# A minibinder against a Flexivirga AAA family ATPase

Target sequence: MAFILQLVGPPASGKRTIGALVAERTGAALVDNHLINDPVFTALGVNGMGSLHPQALPMAGRVRRIVHEAVLAAPPETSHIFTSWLVDTPEDAAAFEVVRKLAAERGATFHSVWLSCAPAEMGRRLTLPDRAVRNKLRDPSKLDDIVSLGAAPPPADALRLDTTRTSATDTADRIVEWLDGRD

Starting binder: GFSEEEKRSIMSTVLRLAPGFDGDDYNPFYDPYLSPQNMSPEDKELAQEAYDLAHEAVHGKVSPEEADELFARAEAILEQLRENGRRAAQ

In silico complex, binder last:
Amino acid sequence: MAFILQLVGPPASGKRTIGALVAERTGAALVDNHLINDPVFTALGVNGMGSLHPQALPMAGRVRRIVHEAVLAAPPETSHIFTSWLVDTPEDAAAFEVVRKLAAERGATFHSVWLSCAPAEMGRRLTLPDRAVRNKLRDPSKLDDIVSLGAAPPPADALRLDTTRTSATDTADRIVEWLDGRD
Amino acid sequence: GFSEEEKRSIMSTVLRLAPGFDGDDYNPFYDPYLSPQNMSPEDKELAQEAYDLAHEAVHGKVSPEEADELFARAEAILEQLRENGRRAAQ
């Protein structure tokens, strides 16, 4: 039976890297927000230095709905992985539920994995050269904001993984073993 | 005043408008008119001001009444930014 996995974690938790490893090992398709946004931004000619077309995010929303329709139309054996950073707000609760409802509509099993990382380790990761190369968040003062926001409460059936001292490879292995045990 | 949930919504929104957040960390599904890439230089200054106000409310040495006022100002700026985005989209 196909699955839909929502991989949830804060900045610097490694969620995209871990998601890609799980996708590689399970054959699942990784559906991250770059895949949804980039077609629109590319077609509008966004190069990262200029103004974005006012309709870019509304258009990305329409593309997201189309991508969800494609998920529903995918071969019955195809599994999917989504990634998110979710805090305890009604907006993020709704975003989580959109993916859960998509799994139900598809007739796929739904699973979520919730990554955490100790604030001191998040701070160290935010300053690593890899993040500078990828132009990702590096500002320590914003770490305090991320920590104070915390995470949305995981559902009771979620797998919770602390990545503080665990590699992306080991974390992905744990997730794959967990998914295998739930079929 | 603002509930703790409303404060988290405001703080989460202003934080995600800051440089260094991308598609892995920002979900446009629930806020289609707020984007760092949509913003004029003036809108970017407003977004920075909204962030500074919310950050001060959470981390500053302010009374609860002062924090509520800071959040109210941050939310008003966010609503102005949403209106700017809606108007530009028409």
């Amino acid at each position: 039976m196909a699955f839909i996995l929502q991989l949830v974690g804060p900045p610097a938790s490694g969620k995209r890297t871990i998601g890609a490893l799980v996708a590689e090992r399970t054959g699942a398709a990784l559906v991250d927000n770059h895949l949804i946004n980039d077609p629109v931004f590319t077609a509008l000619g966004v190069n990262g230095m200029g103004s974005l077309h006012p309709q870019a995010l509304p258009m990305a929303g329409r593309v997201r709905r189309i991508v969800h329709e494609a998920v529903l139309a995918a071969p019955p054996e195809t599994s999917h992985i989504f990634t998110s950073w979710l805090v305890d707000t009604p907006e993020d609760a709704a975003a989580f539920e959109v993916v859960r409802k998509l799994a139900a509509e598809r007739g796929a099993t739904f699973h979520s994995v919730w990554l955490s990382c100790a604030p001191a380790e998040m701070g160290r990761r935010l300053t690593l050269p890899d993040r500078a190369v990828r132009n990702k968040l590096r500002d320590p003062s914003k770490l305090d904001d991320i920590v104070s926001l915390g995470a949305a409460p995981p559902p009771a059936d979620a797998l919770r993984l602390d990545t503080t001292r665990t590699s992306a490879t080991d974390t992905a292995d744990r997730i794959v073993e967990w998914l295998d045990g739930r079929d | 005043g603002f509930s703790e949930e409303e404060k988290r919504s405001i703080m989460s929104t202003v934080l995600r408008l800051a440089p260094g957040f991308d598609g892995d960390d920002y979900n446009p599904f629930y806020d289609p008119y707020l984007s760092p890439q949509n913003m004029s230089p003036e809108d970017k200054e407003l977004a920075q001001e909204a962030y500074d106000l919310a950050h001060e409310a959470v981390h500053g040495k302010v009374s609860p009444e002062e924090a509520d006022e800071l959040f109210a100002r941050a939310e008003a700026i966010l609503e102005q930014l949403r209106e700017n985005g809606r108007r530009a989209a028409q």

The structures and binding changes described here all come from computational predictions, not measurements.

## Helix 1 and outlying contacts

The first variant, A89→V in the binder's helix 3, is predicted to bind about as well as the starting design. Valine packs against target P54, replacing a backbone hydrogen bond to target Q55. The trade looks even, and the starting design remains the current lead.

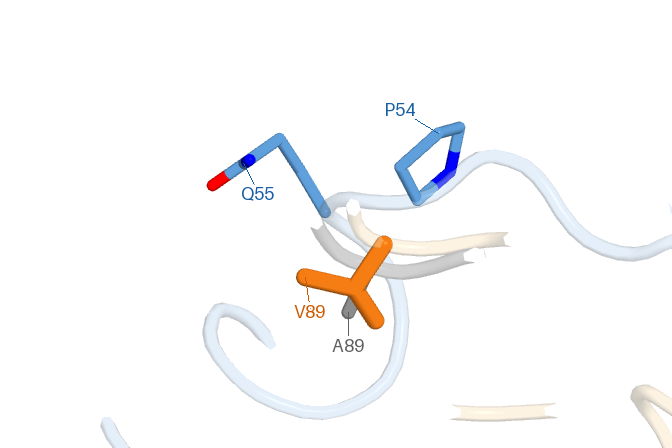
A89→V beside target P54 and Q55, with the old side chain gray, the new one orange and target residues blue. In every panel, a dashed line is a polar contact in that particular model; some don't hold up in repeat predictions, and the text doesn't count them.

With R16→Y in binder helix 1, estimated affinity falls far below the current lead's. Arginine lies against target W85, hydrogen-bonds to its backbone and forms a salt bridge with target D92. Tyrosine finds no stable partner and the binder shifts, probably because a neutral ring cannot reproduce those polar links.

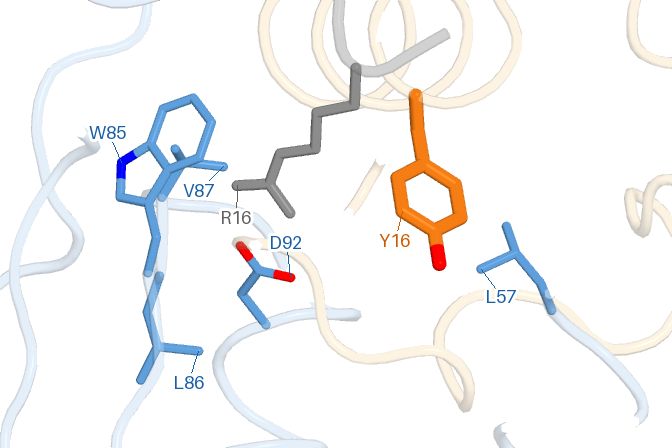
Binder R16→Y near target W85, L86, V87 and D92.

Pairing S12→L in helix 1 with H59→Q in helix 2 gives a large predicted loss. Leucine keeps target L149 and reaches target W85, while binder R16 loses its hold on that tryptophan, suggesting competition for space. Glutamine also gives up a hydrogen bond to target D145, so either swap could be responsible.

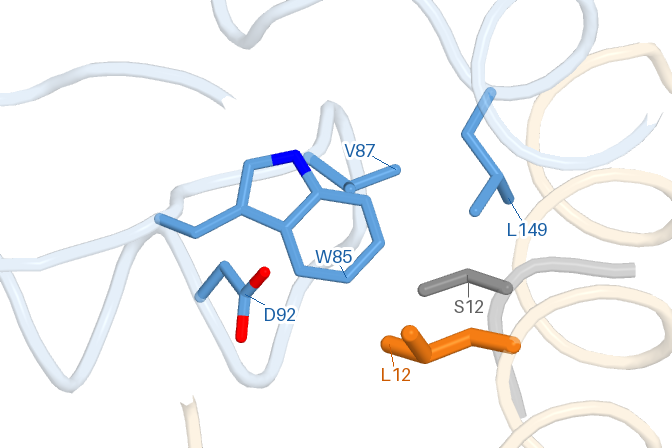
S12→L among target W85, V87, D92 and L149.

For modelled binding, R8→N in helix 1 with L34→G in the following loop is severely detrimental. Binder R8 had held target D88 by both charge and backbone, whereas L34 only grazed target L57. Losing the arginine is the likelier cause, but this variant cannot be placed reliably on the target, leaving no new contacts to inspect.

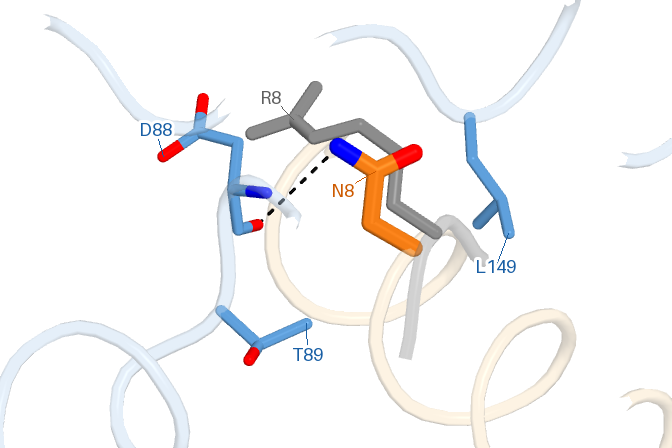
R8→N with target D88, T89 and L149.

Compared with the current lead, the binder carrying R16→K and Y33→L loses predicted affinity. Lysine preserves the salt bridge to target D92 and packing against target W85, but not the backbone hydrogen bond, which may need arginine's broader head. In the loop, leucine drops tyrosine's contact with target P58. Both could contribute.

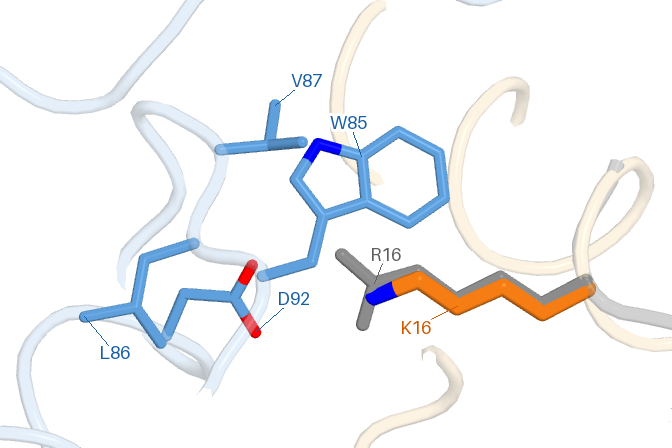
Binder R16→K beside target W85 and D92.

## The long loop and its flanking helices

The loop swap N27→Y is predicted to weaken binding. Asparagine only brushes target R64 and A95, while tyrosine packs against that alanine. However, the binder shifts and its A89 loses the hydrogen bond to target Q55, as though the ring fits only by displacing other parts.

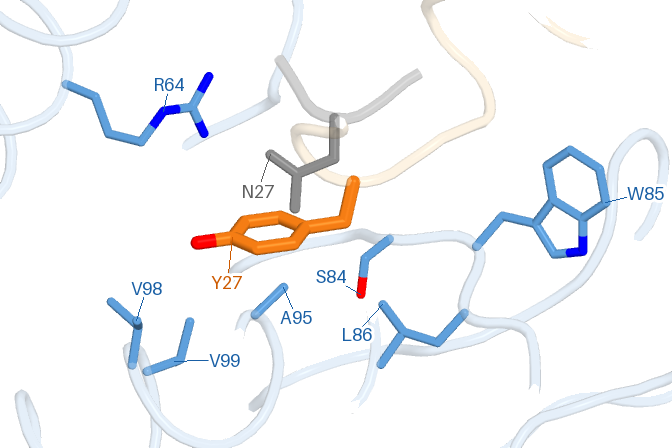
N27→Y among target R64, W85, A95 and V98.

Affinity with the loop swaps D22→S and D31→S is estimated to be lower than the current lead's. Serine at 22 forfeits the salt bridge to target K136, while position 31 loses just a glancing contact with target L57. The missing charge pair is the more plausible explanation.

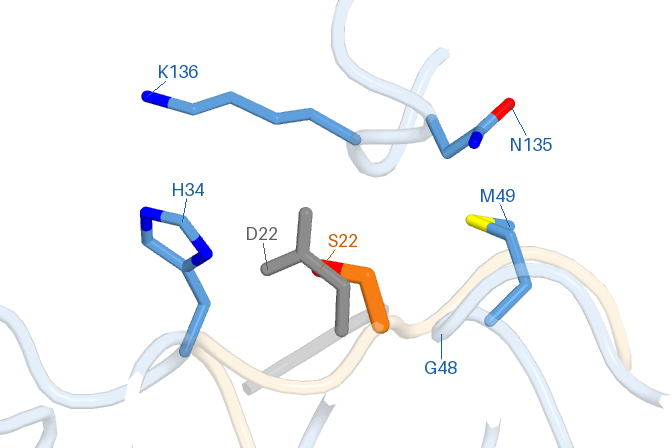
D22→S near target N135 and K136.

For L15→H in helix 1, the computed result is a large loss of binding. Leucine sits among target W85, K142, D145 and I146, and with histidine no dependable bound arrangement emerges. A polar, flat ring is presumably a poor substitute against the tryptophan, the isoleucine and the lysine's hydrocarbon stem.

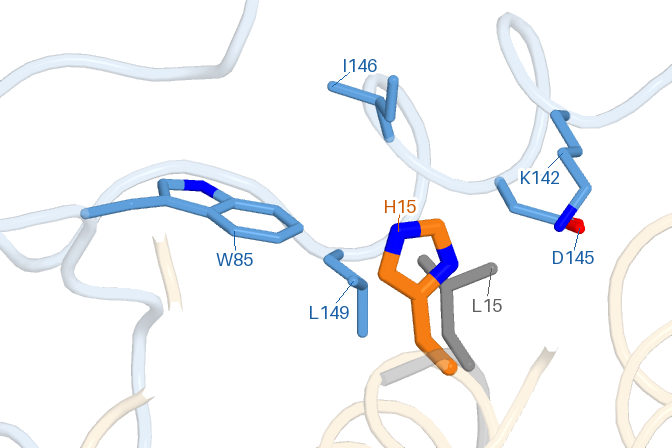
L15→H among target W85, K142, D145 and I146.

Together, S9→T in helix 1 and Y33→I in the loop are detrimental to predicted binding. Threonine has a hydroxyl but does not keep serine's hydrogen bond to target E91. Isoleucine, like leucine before it, loses target P58, hinting that this contact needs a ring.

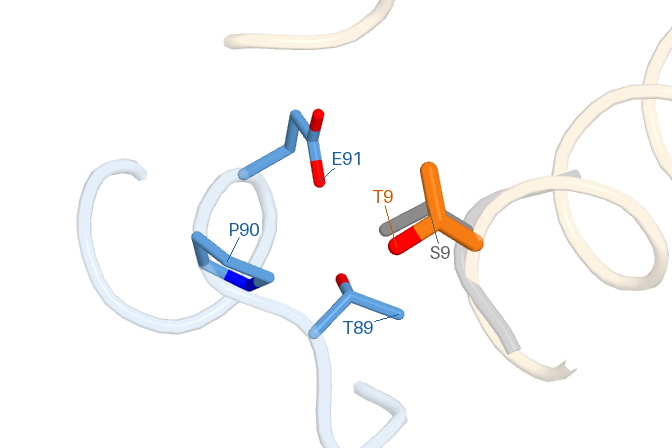
S9→T beside target T89, P90 and E91.

Against the current lead, the variant with Q37→L in the loop and H59→L shows reduced modelled affinity. Residue 37 moves from target L52 to F41. Leucine at 59 packs against target D144 and D145 but cannot replace histidine's hydrogen bond to the latter, and covering carboxylates with hydrocarbon may be costly.

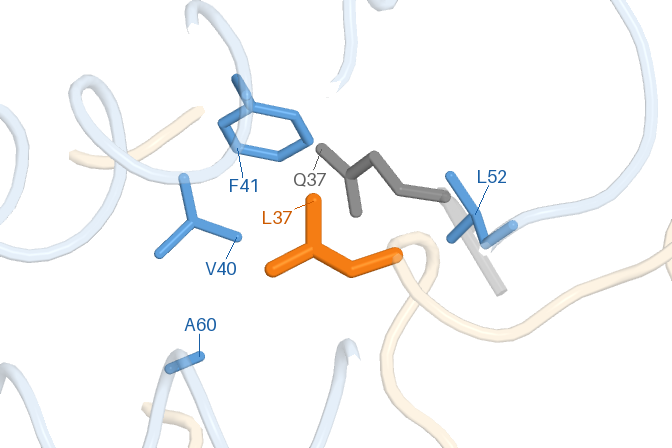
Q37→L near target F41 and L52, with the old binder overlaid on the new pose.

Combining Q37→D with V58→R in helix 2 is predicted to strengthen binding, and this variant becomes the current lead. Arginine hydrogen-bonds to target S148, which valine scarcely reached, and aspartate trades target L52 for F41. New hydrogen bonds also link binder P19's backbone to target K142, and binder N27 and N38 to the backbones of target W85 and H53. A few packing contacts disappear. The loop seems to settle differently, though neither swap can take sole credit.

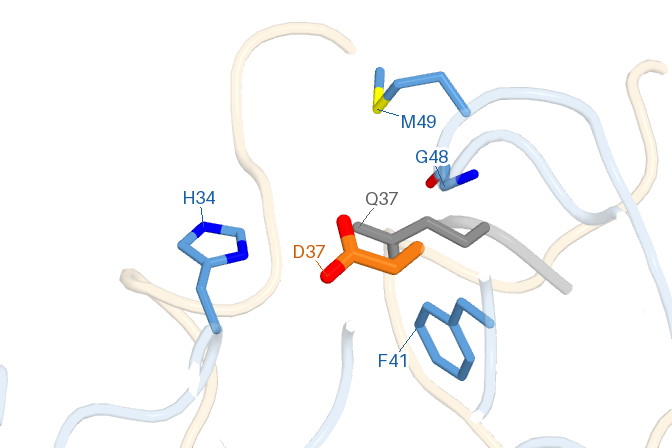
Q37→D near target H34, F41 and G48, with the old binder overlaid on the new pose.

With E5→Q in helix 1 and D37→N, estimated affinity is far below that of the new lead. Residue 5 still rests on target P90, but residue 37 leaves target F41, and binder D24 lets go of target H34. Each swap removes a negative charge; the contact changes point tentatively to the loop.

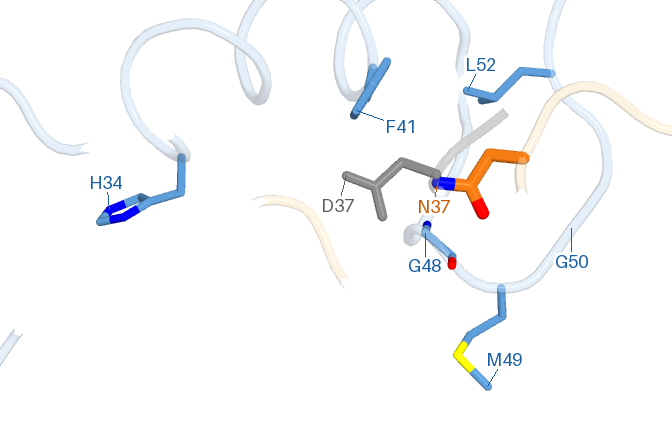
D37→N with target H34, F41 and G48.

The variant with N27→Q and K44→R comes out far behind the current lead in predicted binding. Glutamine keeps the bond to target W85's backbone but loses target D92 and A95. Position 44, in helix 2, makes no lasting contact either way, so the extra methylene at 27 is the main suspect.

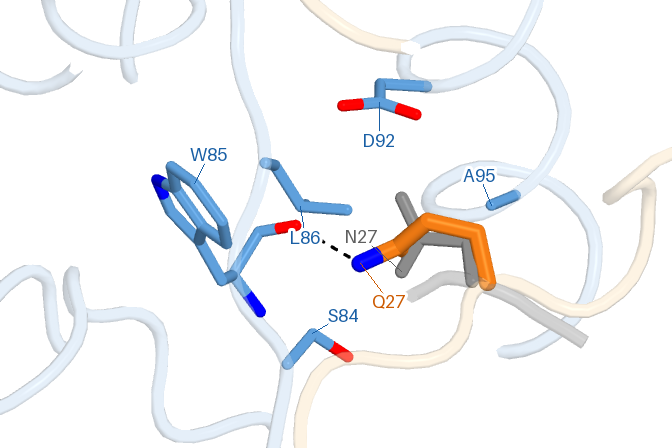
N27→Q beside target W85, D92 and A95.

For computed binding, the loop pair F29→N and S40→F is strongly detrimental. Binder F29 had packed against target R64 and V98, a surface that the small amide hardly engages. The new phenylalanine at 40 does reach target L52, but elsewhere binder P19 and D24 lose hydrogen bonds to target K142 and H34.

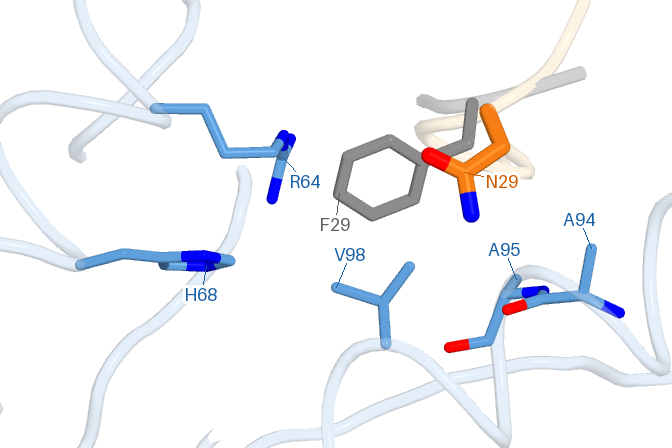
F29→N among target R64, H68, A95 and V98.

Relative to the current lead, the binder carrying Y26→F and N38→L shows a steep drop in predicted affinity. Residue 26 loses a faint contact with target N33. Leucine at 38 packs against target F41, A56 and L57 but sacrifices the hydrogen bond to target H53's backbone, and binder N27 loses both of its own. Added hydrophobic contact apparently cannot replace this polar network.

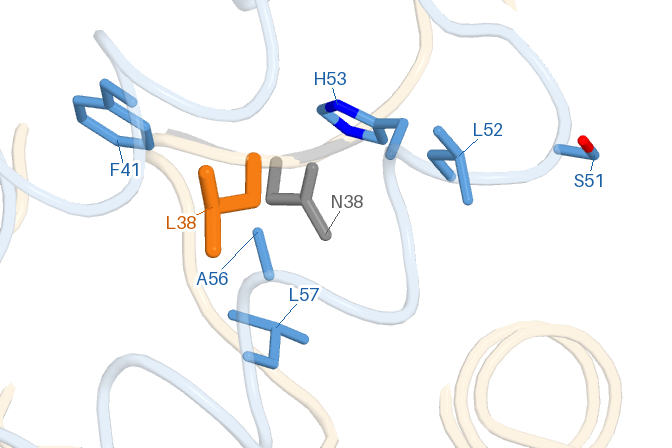
N38→L among target F41, L52, H53, A56 and L57.

On its own, S40→F is predicted to make binding much worse. Serine skims target G50 and L52; phenylalanine packs against the leucine, but binder N27 loses its hydrogen bonds and binder Y51 loses one to target S141's backbone. The bulk may lever the loop out of position. This swap could therefore explain the earlier paired loss, leaving the cost of F29→N unknown.

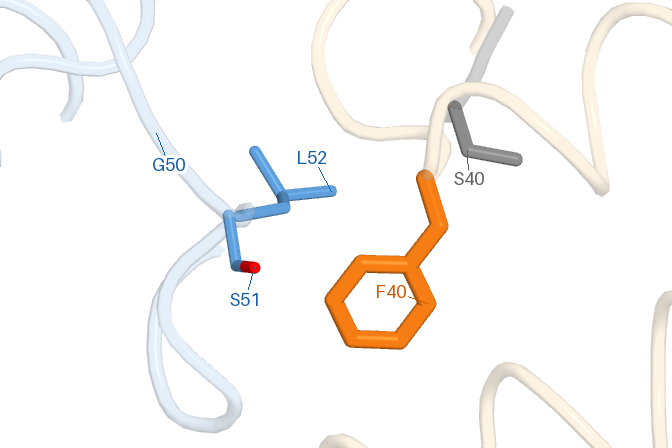
S40→F beside target G50, S51 and L52.

The affinity of the T13→I variant is estimated to be higher than the current lead's, so this helix 1 swap is kept. Both side chains only graze target E91, and local contacts do not explain the gain. Elsewhere, binder R58 gains a salt bridge to target D145, and binder Y33 and N38 pack against target P58 and L57, perhaps through a subtle reseating.

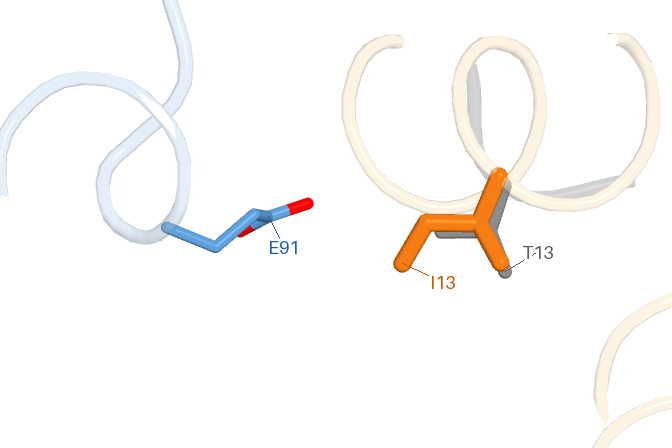
T13→I beside target E91.

For predicted binding, D22→N with Y33→F is detrimental. Phenylalanine preserves the contact with target P58, but neutral asparagine loses the salt bridge to target K136, as serine did. The bridge from binder R58 to target D145 also goes. Charge at 22 again looks important, although it is never changed alone.

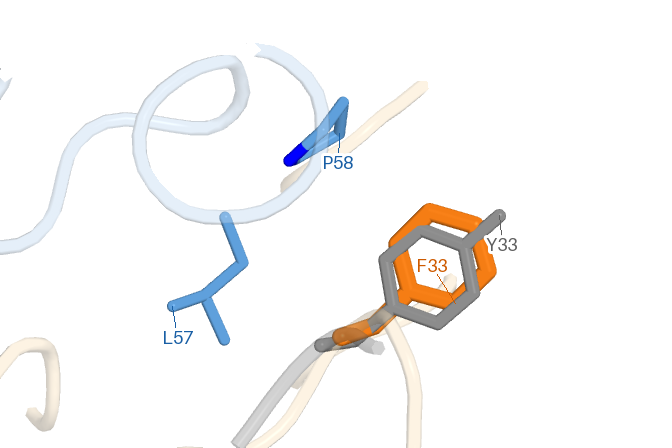
Y33→F beside target L57 and P58.

## The whole interface

The best design carries T13→I, Q37→D and V58→R, and is predicted to bind far better than the start.

Final binder: GFSEEEKRSIMSIVLRLAPGFDGDDYNPFYDPYLSPDNMSPEDKELAQEAYDLAHEARHGKVSPEEADELFARAEAILEQLRENGRRAAQ

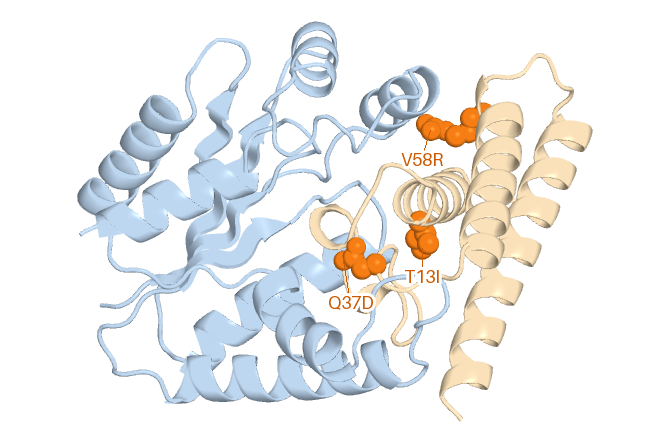
The final complex, with the target pale blue, the binder pale orange and the side chains changed by T13→I, Q37→D and V58→R as orange spheres.

On binder helix 1, the predictions favor arginine at 16, joining target W85 and D92, and leucine at 15, against target K142 and D145. Single swaps support both, along with isoleucine at the peripheral position 13. Arginine at 8, facing target D88, also appears important, on the evidence of a paired swap.

In the binder's loop they favor small polar residues, asparagine at 27 and serine at 40. Paired swaps further suggest aspartate at 22 for target K136, aromatic rings at 29 and 33, and asparagine at 38 for target H53's backbone. Aspartate at 37 belongs with these, although it has no firm contact in the final model. On helix 2, binder Y51, H55, R58 and H59 surround target D145 with hydrogen-bond donors and positive charge.

The predictions disfavor neutralizing salt-bridge partners, putting a polar ring at binder position 15, and adding bulk at 27 or 40. Against this target, a new hydrophobic contact repeatedly accompanies weaker predicted binding when existing hydrogen bonds are lost along the way.